Interviewer: How does the starting nanobody sit on its target, a bacterial PadR family transcriptional regulator?

The target is: MQRLTRTTTRALLAFLDVPRSWRYGYDLMKVASLSSGTLYPLLARLTDEGWLESRWEESEFPGKPPRQLYRLTATGRPEARHALERAQASWLRPLRTTET

The starting binder is: EVQLVESGGGLVQAGDSLRLSCTASGRLNIFHAMAWFRQAPGKEREFVSVINEKLETTDYADSVRGRFSISADSAKNTVYLQMNSLKPEDTAVYYCAVLELIFGDDDDFYLKPDHWGQGTQVTVSS

Here is the predicted structure of the unmutated complex.
């Protein structure tokens, strides 16, 4: 994974808030404060990289569209944590100096 | 809305241990971390330790690494600072803080203290 962008960081933190839970895309948009045009390309990339898995929730009723759910994989959870841990060191830099 | 209440400070002798507690109430941002800072008389407030429960990470200032340990009890919304092998140099007012991740321009992210507790005095006599 490249250096973390704002979008990736916000999404990974949202997944790690409940790391084993399935999340709807619209819920992730809300929790991470991301637009659909920003979030869904990222979800596709993370799925392709094996960090996320997705599934469709079947509708009980004909005519209602299914909803797509996403979850960190067993591989993705430690990779997401590792990426954020590396980034966190730089986030702490202002606190370790007397200047902010 | 966020309130932090520290406790556990006191007067101890060099070499003793002390455990500080910080209980948070109110609504915390999913991008937060919890930290301890301290301020000795005549000095600026300095970073001591940080915990991010969601990332399962901790970090420490070099001056306390190996002697202090930060932990959390999410069920009680409480963060602890276990201070072992205390030295007179550790004498300070200790503050609990909530840090918020700030998403700066050009992916220049940093943690910033957002809310502070009232502080608890720790005095280590020689």
């Amino acid at each position: 994974m490249q250096r973390l962008t704002r979008t990736t960081t916000r999404a990974l933190l949202a997944f790690l808030d409940v790391p084993r839970s399935w999340r709807y895309g619209y819920d992730l948009m809300k929790v991470a404060s991301l637009s659909s045009g920003t979030l869904y390309p990222l979800l596709a990339r993370l799925t392709d990289e094996g960090w996320l898995e997705s599934r469709w929730e079947e509708s009980e009723f004909p005519g209602k569209p299914p909803r797509q759910l996403y979850r960190l994989t067993a591989t993705g959870r430690p990779e997401a944590r590792h990426a954020l841990e590396r980034a966190q060191a730089s986030w702490l830099r202002p606190l370790r100096t007397t200047e902010t | 809305e966020v309130q932090l209440v520290e406790s556990g400070g006191g007067l101890v002798q060099a070499g003793d241990s002390l455990r500080l507690s910080c209980t948070a109430s109110g609504r915390l941002n999913i991008f937060h971390a919890m930290a301890w800072f301290r301020q000795a008389p005549g000095k600026e407030r300095e970073f001591v330790s940080v915990i991010n429960e969601k990332l399962e990470t901790t970090d420490y200032a070099d001056s306390v690494r190996g002697r202090f340990s930060i932990s959390a009890d999410s069920a009680k919304n409480t963060v602890y600072l276990q201070m072992n092998s205390l030295k007179p140099e550790d004498t300070a007012v200790y503050y609990c803080a909530v840090l918020e991740l700030i998403f700066g321009d050009d992916d220049d992210f940093y943690l910033k203290p957002d809310h502070w507790g009232q502080g608890t005095q720790v005095t280590v006599s020689s």

Designer: It lies mostly against helices. Its CDR1 loop meets the target around L13 and D17, CDR2 reaches from D17 across to R81, Q88 and L92, and CDR3 covers the stretch around R6 as well as W91. Framework residues F37 and F47 rest on target L95. Numbering is sequential along each chain, without an antibody scheme. All structures and binding effects here, however plausible, are computed rather than measured. Each variant is compared with the template, the best design up to that point.

Interviewer: What does L101->Y do in the binder's CDR3?

Designer: It is expected to reduce affinity greatly. Leucine sits against target W91, whereas with tyrosine the binder cannot be placed reliably. The larger, more polar ring may not fit, though there are no trustworthy contacts to check. L101 stays.

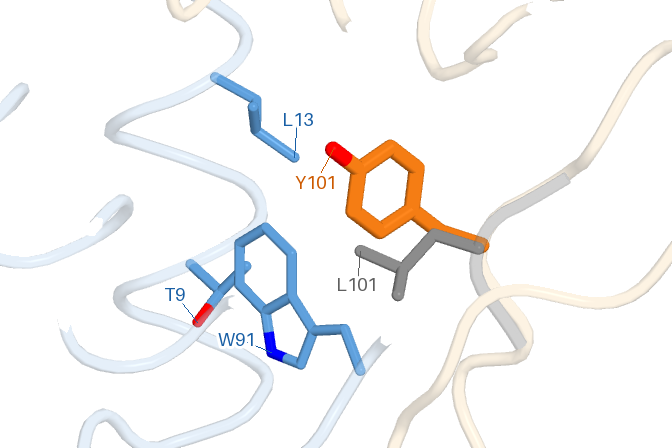
L101->Y is shown with the old side chain gray, the new one orange, and target T9, L13 and W91 blue. Throughout, dashed lines are the polar contacts of just the one model drawn; the discussion ignores those that don't recur across predictions.

Interviewer: What about T57->S in CDR2 with F109->M in CDR3?

Designer: The pair gives a predicted gain and enters the template. Serine keeps threonine's contact with target E85 and hydrogen bond to Q88. Methionine retains target R6, T9 and W91 but leaves T5. Elsewhere, binder N52 bonds to target Q88 and binder L99 meets target L95. A flexible chain may settle better than a rigid ring, but this comparison cannot separate the edits.

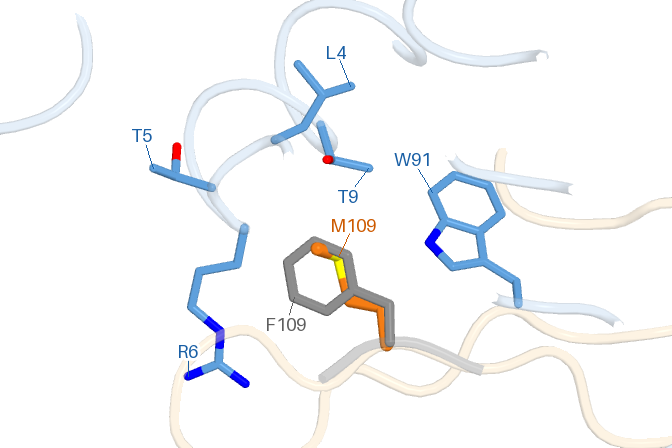
F109->M is shown beside target T5, R6, T9 and W91.

Interviewer: And L111->W, in CDR3?

Designer: That is predicted to be deleterious, so leucine stays. Tryptophan keeps target W91 and L92 and adds backbone hydrogen bonds with P94 and R96, but leaves Q88. The whole binder shifts, gaining contacts through I30 while losing some through F47, N52 and S57. Accommodating the bulky ring may cost more than the new bonds repay.

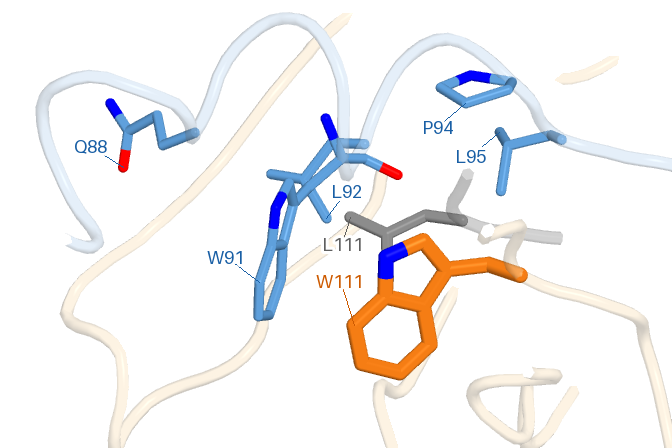
L111->W appears with target Q88, W91, L92 and P94.

Interviewer: How does K54->I fare in CDR2?

Designer: It is expected to enhance affinity and is carried forward. Lysine's salt bridge with target D17 goes, but isoleucine still touches D17 and also reaches L16. Binder I30 and F31 pick up target L13 and A32, respectively. Nonpolar packing seems worth more here than the charge pair.

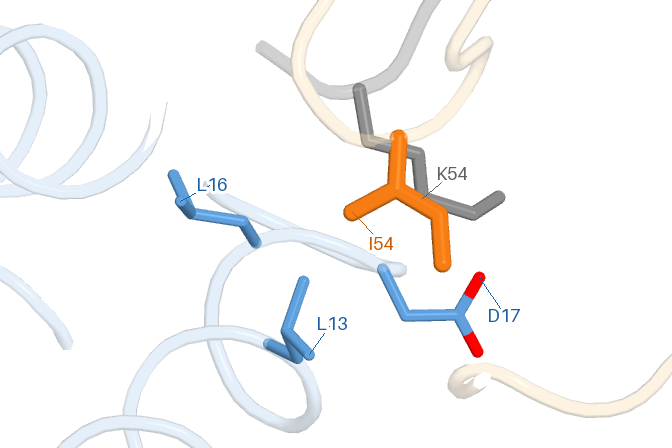
K54->I is drawn with target L13, L16 and D17.

Interviewer: What happens with the reversal M109->F?

Designer: A predicted loss follows, and the template keeps methionine. Phenylalanine regains target T5 but gives up T9, while holding R6 and W91. This isolates a preference for methionine in the present template, perhaps because it bends to reach T9.

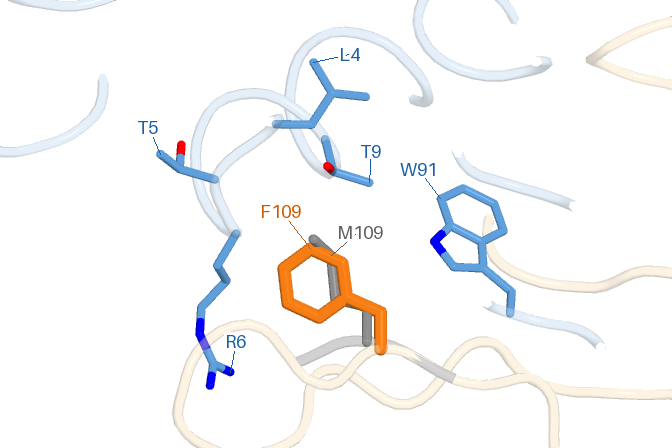
M109->F appears beside target T5, R6, T9 and W91.

Interviewer: And M34->R, in CDR1?

Designer: It is predicted to be beneficial and joins the template. Neither side chain makes a consistent contact with the target, so the contacts do not explain the gain.

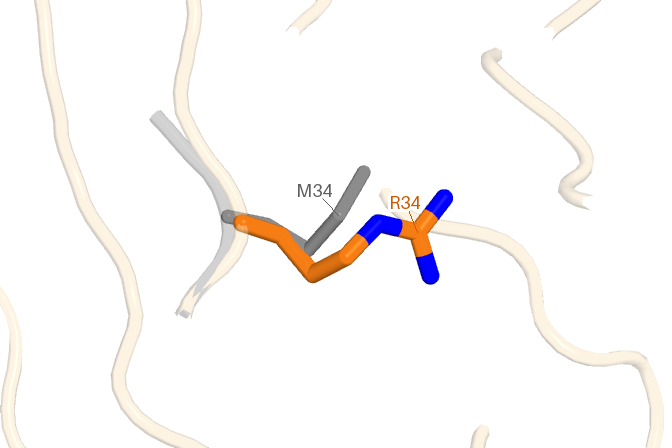
M34->R is shown with no target residue close enough to draw.

Interviewer: What comes of combining I30->P, N52->S, E100->Q and M109->R across the three loops?

Designer: The predicted loss is large, and none is kept. In the template, I30 lies against target L13, A14, D17 and V31, N52 bonds to target Q88, and M109 meets target R6, T9 and W91; E100 has no regular partner. The variant has no dependable placement. Proline might distort CDR1, or arginine might repel target R6, but the cause is unresolved.

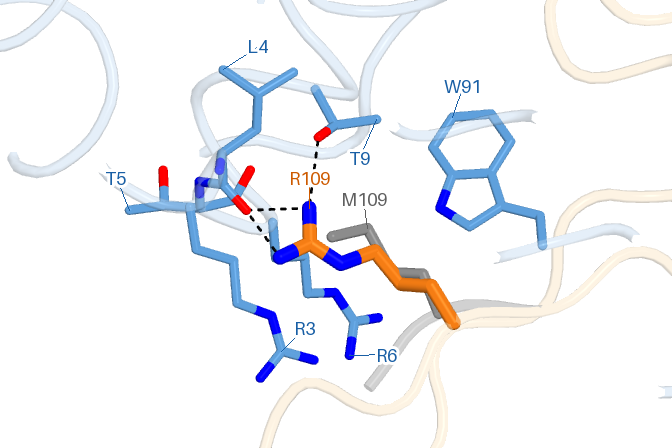
M109->R is drawn near target R3, R6, T9 and W91.

Interviewer: How about L99->M in CDR3?

Designer: It is expected to reduce affinity, so L99 remains. Leucine only grazes target L95, and methionine makes fuller contact. That does not account for the loss, and it shows that more contact need not mean a better design.

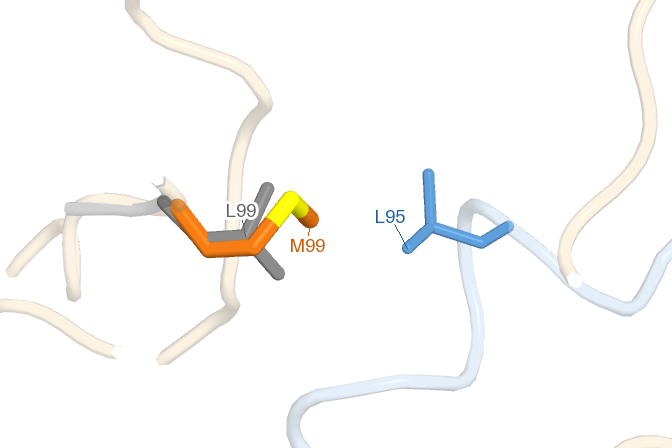
L99->M is shown next to target L95.

Interviewer: What do F103->Y and D107->E do in the same loop?

Designer: Together they are predicted to be strongly deleterious and are dropped. F103 spans target R6, T9 and R10, while tyrosine keeps only R6. D107 touches target T5 and holds R6 by a salt bridge and a hydrogen bond to its backbone; glutamate merely brushes R3. Binder G104 also loses its bond to target R6. Both edits lengthen a side chain, which this closely fitted patch may not tolerate.

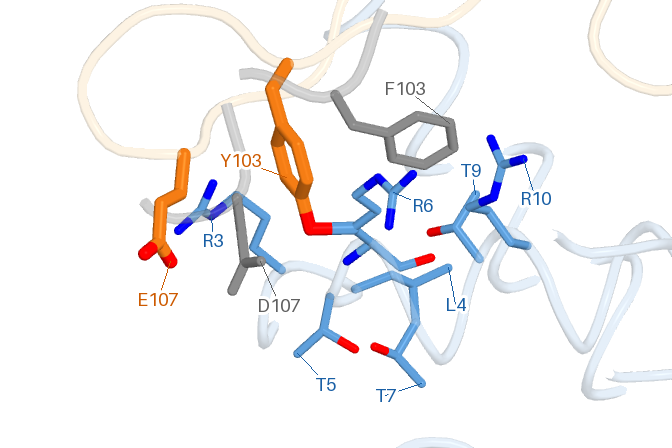
F103->Y and D107->E appear with target R3, T5, R6, T9 and R10.

Interviewer: And H32->T in CDR1, L55->Y in CDR2, and D108->Y with L111->Y in CDR3?

Designer: This variant is expected to enhance affinity and becomes the template. L55 touches only target L84, whereas tyrosine also reaches L13, R81, E85, Q88 and W91, hydrogen bonding to Q88. A ring with a polar tip plausibly suits that mixed surface. Binder S57 gains a bond to target E85, while I54 lets go of target D17 and R81. Position 32 still lacks a stable contact, Y108 skims target R3 and P94, and Y111 preserves leucine's contacts with target W91 and L92. Y55 changes the contacts most, but its contribution is not isolated.

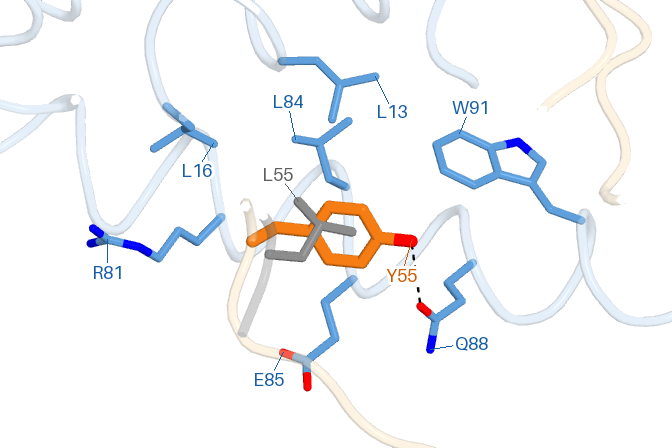
L55->Y is shown among target L13, R81, L84, E85, Q88 and W91.

Interviewer: What about Y55->L with the CDR3 edits G104->D, M109->V and Y111->L?

Designer: They bring a large predicted loss, leaving the template unchanged. Position 55 shrinks back to target L84, position 104 loses its backbone bond to target R6, and the shorter valine reaches only target W91. Position 111 keeps its partners. Thinner contact in both loops probably outweighs a new salt bridge from binder D62 to target R96.

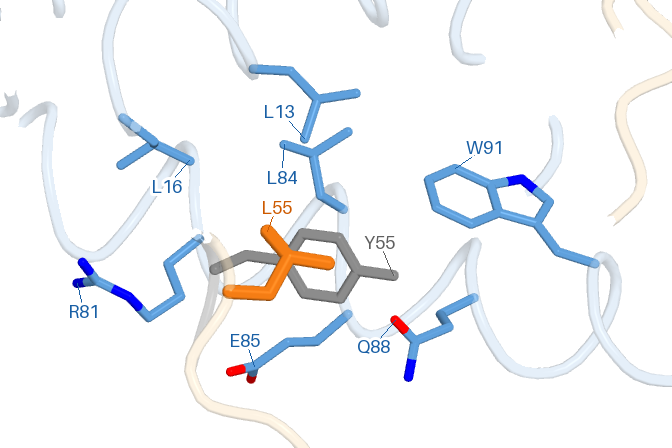
Y55->L appears with target L13, L84, Q88 and W91.

Interviewer: How do I54->F and D59->N in CDR2 fare alongside F103->K and Y111->Q?

Designer: Affinity is expected to fall sharply, and the template stands. No reliable binding arrangement emerges, so only the old contacts offer clues. The edits enlarge the residue against target L13 and L16, remove a charge paired with R96, put lysine near R6 and R10, and take a ring away from W91 and L92. Any could contribute.

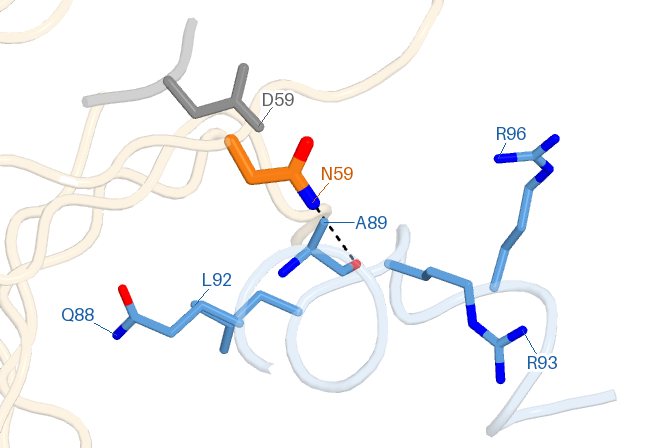
D59->N is drawn with target Q88, L92 and R96.

Interviewer: And I30->V, V50->A, Y55->L and F103->L?

Designer: That set is predicted to be highly deleterious and is discarded. V30 retains only target D17, L55 only target L13 and L84, and L103 only target R6, although A50 in CDR2 still meets target L92. Binder E56 also loses its salt bridge to target R81. Every edit makes a side chain smaller, probably leaving the interface underfilled.

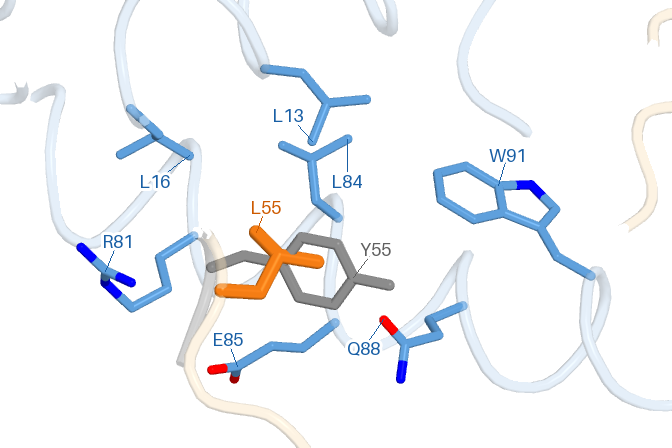
Y55->L is shown beside target L13, R81, L84 and Q88.

Interviewer: What does D107->S do by itself?

Designer: It is predicted to be roughly neutral, and D107 stays. Aspartate touches target T5 and makes hydrogen bonds with R3 and R6. Serine instead rests against target R3 and bonds to the backbone of L4. One short polar residue can apparently replace another by finding different partners.

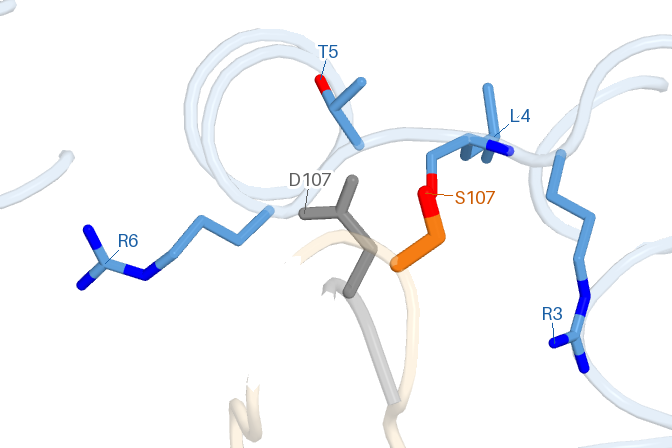
D107->S appears with target R3, L4, T5 and R6.

Interviewer: What about I54->R with F103->A?

Designer: The result is a predicted loss, so neither is adopted. Arginine keeps target L13 and L16 and restores a salt bridge to D17. Alanine, lacking the ring, loses target T9 and R10. That lost packing may outweigh the salt bridge, although arginine could carry its own cost.

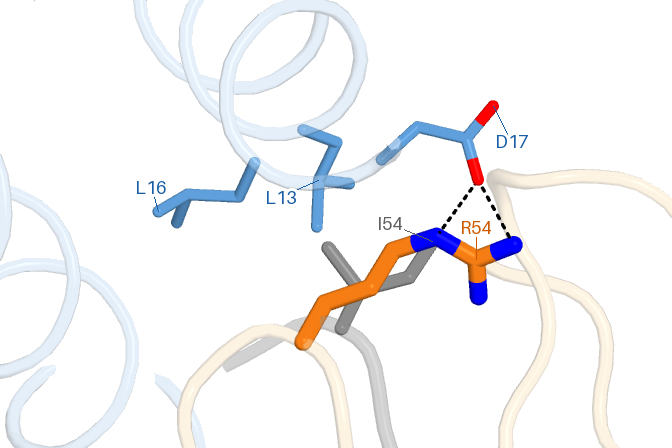
I54->R is drawn beside target L13, L16 and D17.

Interviewer: And Y55->L and E56->D in CDR2, with F103->L and P113->Y in CDR3?

Designer: They are expected to reduce affinity greatly and are not retained. L55 lacks tyrosine's reach and its bond to target Q88, and L103 again holds only target R6. Aspartate at 56 loses the salt bridge to target R81, perhaps being too short. Y113 hardly reaches target L95, where proline sits in the template, and binder F47 loses that partner too. The damage appears spread across the interface.

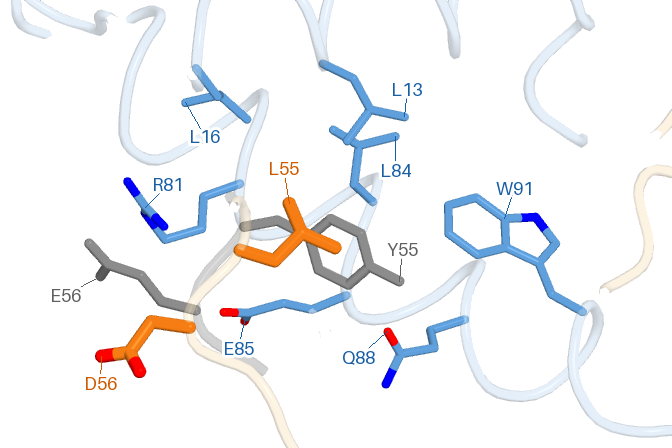
Y55->L and E56->D are shown with target R81, L84, E85 and Q88.

Interviewer: How does a variant with I30->L, D59->N, F103->Y and D106->A compare?

Designer: It is predicted to be deleterious, so the template holds. L30 keeps target A14 and D17 but misses L13 and V31. N59 trades the salt bridge with target R96 for a hydrogen bond, while binder D62 takes up the charge pairing. Y103 bonds to target R10 but leaves T9, and position 106 in CDR3 has no lasting contact either way. Poorer shape matching at 30 and 103 is one possible cause.

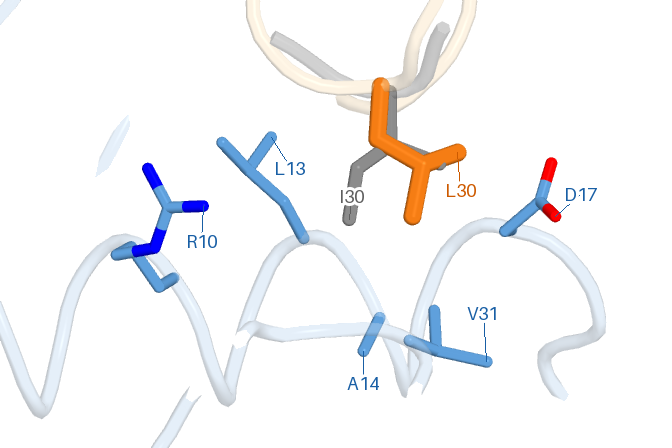
I30->L appears with target L13, A14, D17 and V31.

Interviewer: Which design is best overall?

Designer: The template carrying H32->T, M34->R, K54->I, L55->Y, T57->S, D108->Y, F109->M and L111->Y. It shows a large predicted gain over the start, with a confidently modelled interface.

Its sequence is: EVQLVESGGGLVQAGDSLRLSCTASGRLNIFTARAWFRQAPGKEREFVSVINEIYESTDYADSVRGRFSISADSAKNTVYLQMNSLKPEDTAVYYCAVLELIFGDDDYMYYKPDHWGQGTQVTVSS

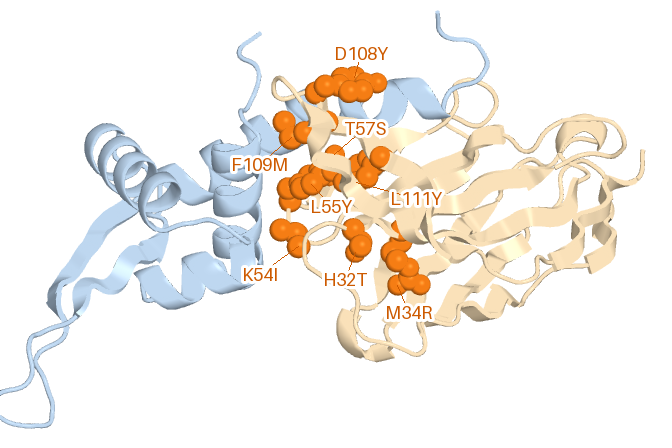
The whole final complex shows the target in pale blue, the binder in pale orange, and side chains that differ from the start as orange spheres.

Interviewer: So what does this target want from a binder?

Designer: The predictions favor well-fitted nonpolar side chains, edged with polar partners. Single edits support isoleucine over lysine at binder position 54, beside target L16; methionine over phenylalanine at 109, between target R6 and W91; and leucine at 99 and 101, against target L95 and W91. Arginine at binder position 34 is favored for unexplained reasons.

With less certainty, combined edits point to branched I30 against target L13 and V31, Y55 spanning target L13 to Q88, and F103 across target R6, T9 and R10. They also suggest keeping the acids E56 and D59 opposite target R81 and R96, and glycine at 104. Binder position 107 accepts aspartate or serine, and 111 holds target W91 and L92 with leucine or tyrosine.

The predictions argue against tyrosine at 101, tryptophan at 111, and combinations that shrink the rings at 55 and 103. An added salt bridge or hydrogen bond does not assure a predicted gain when packing is lost elsewhere.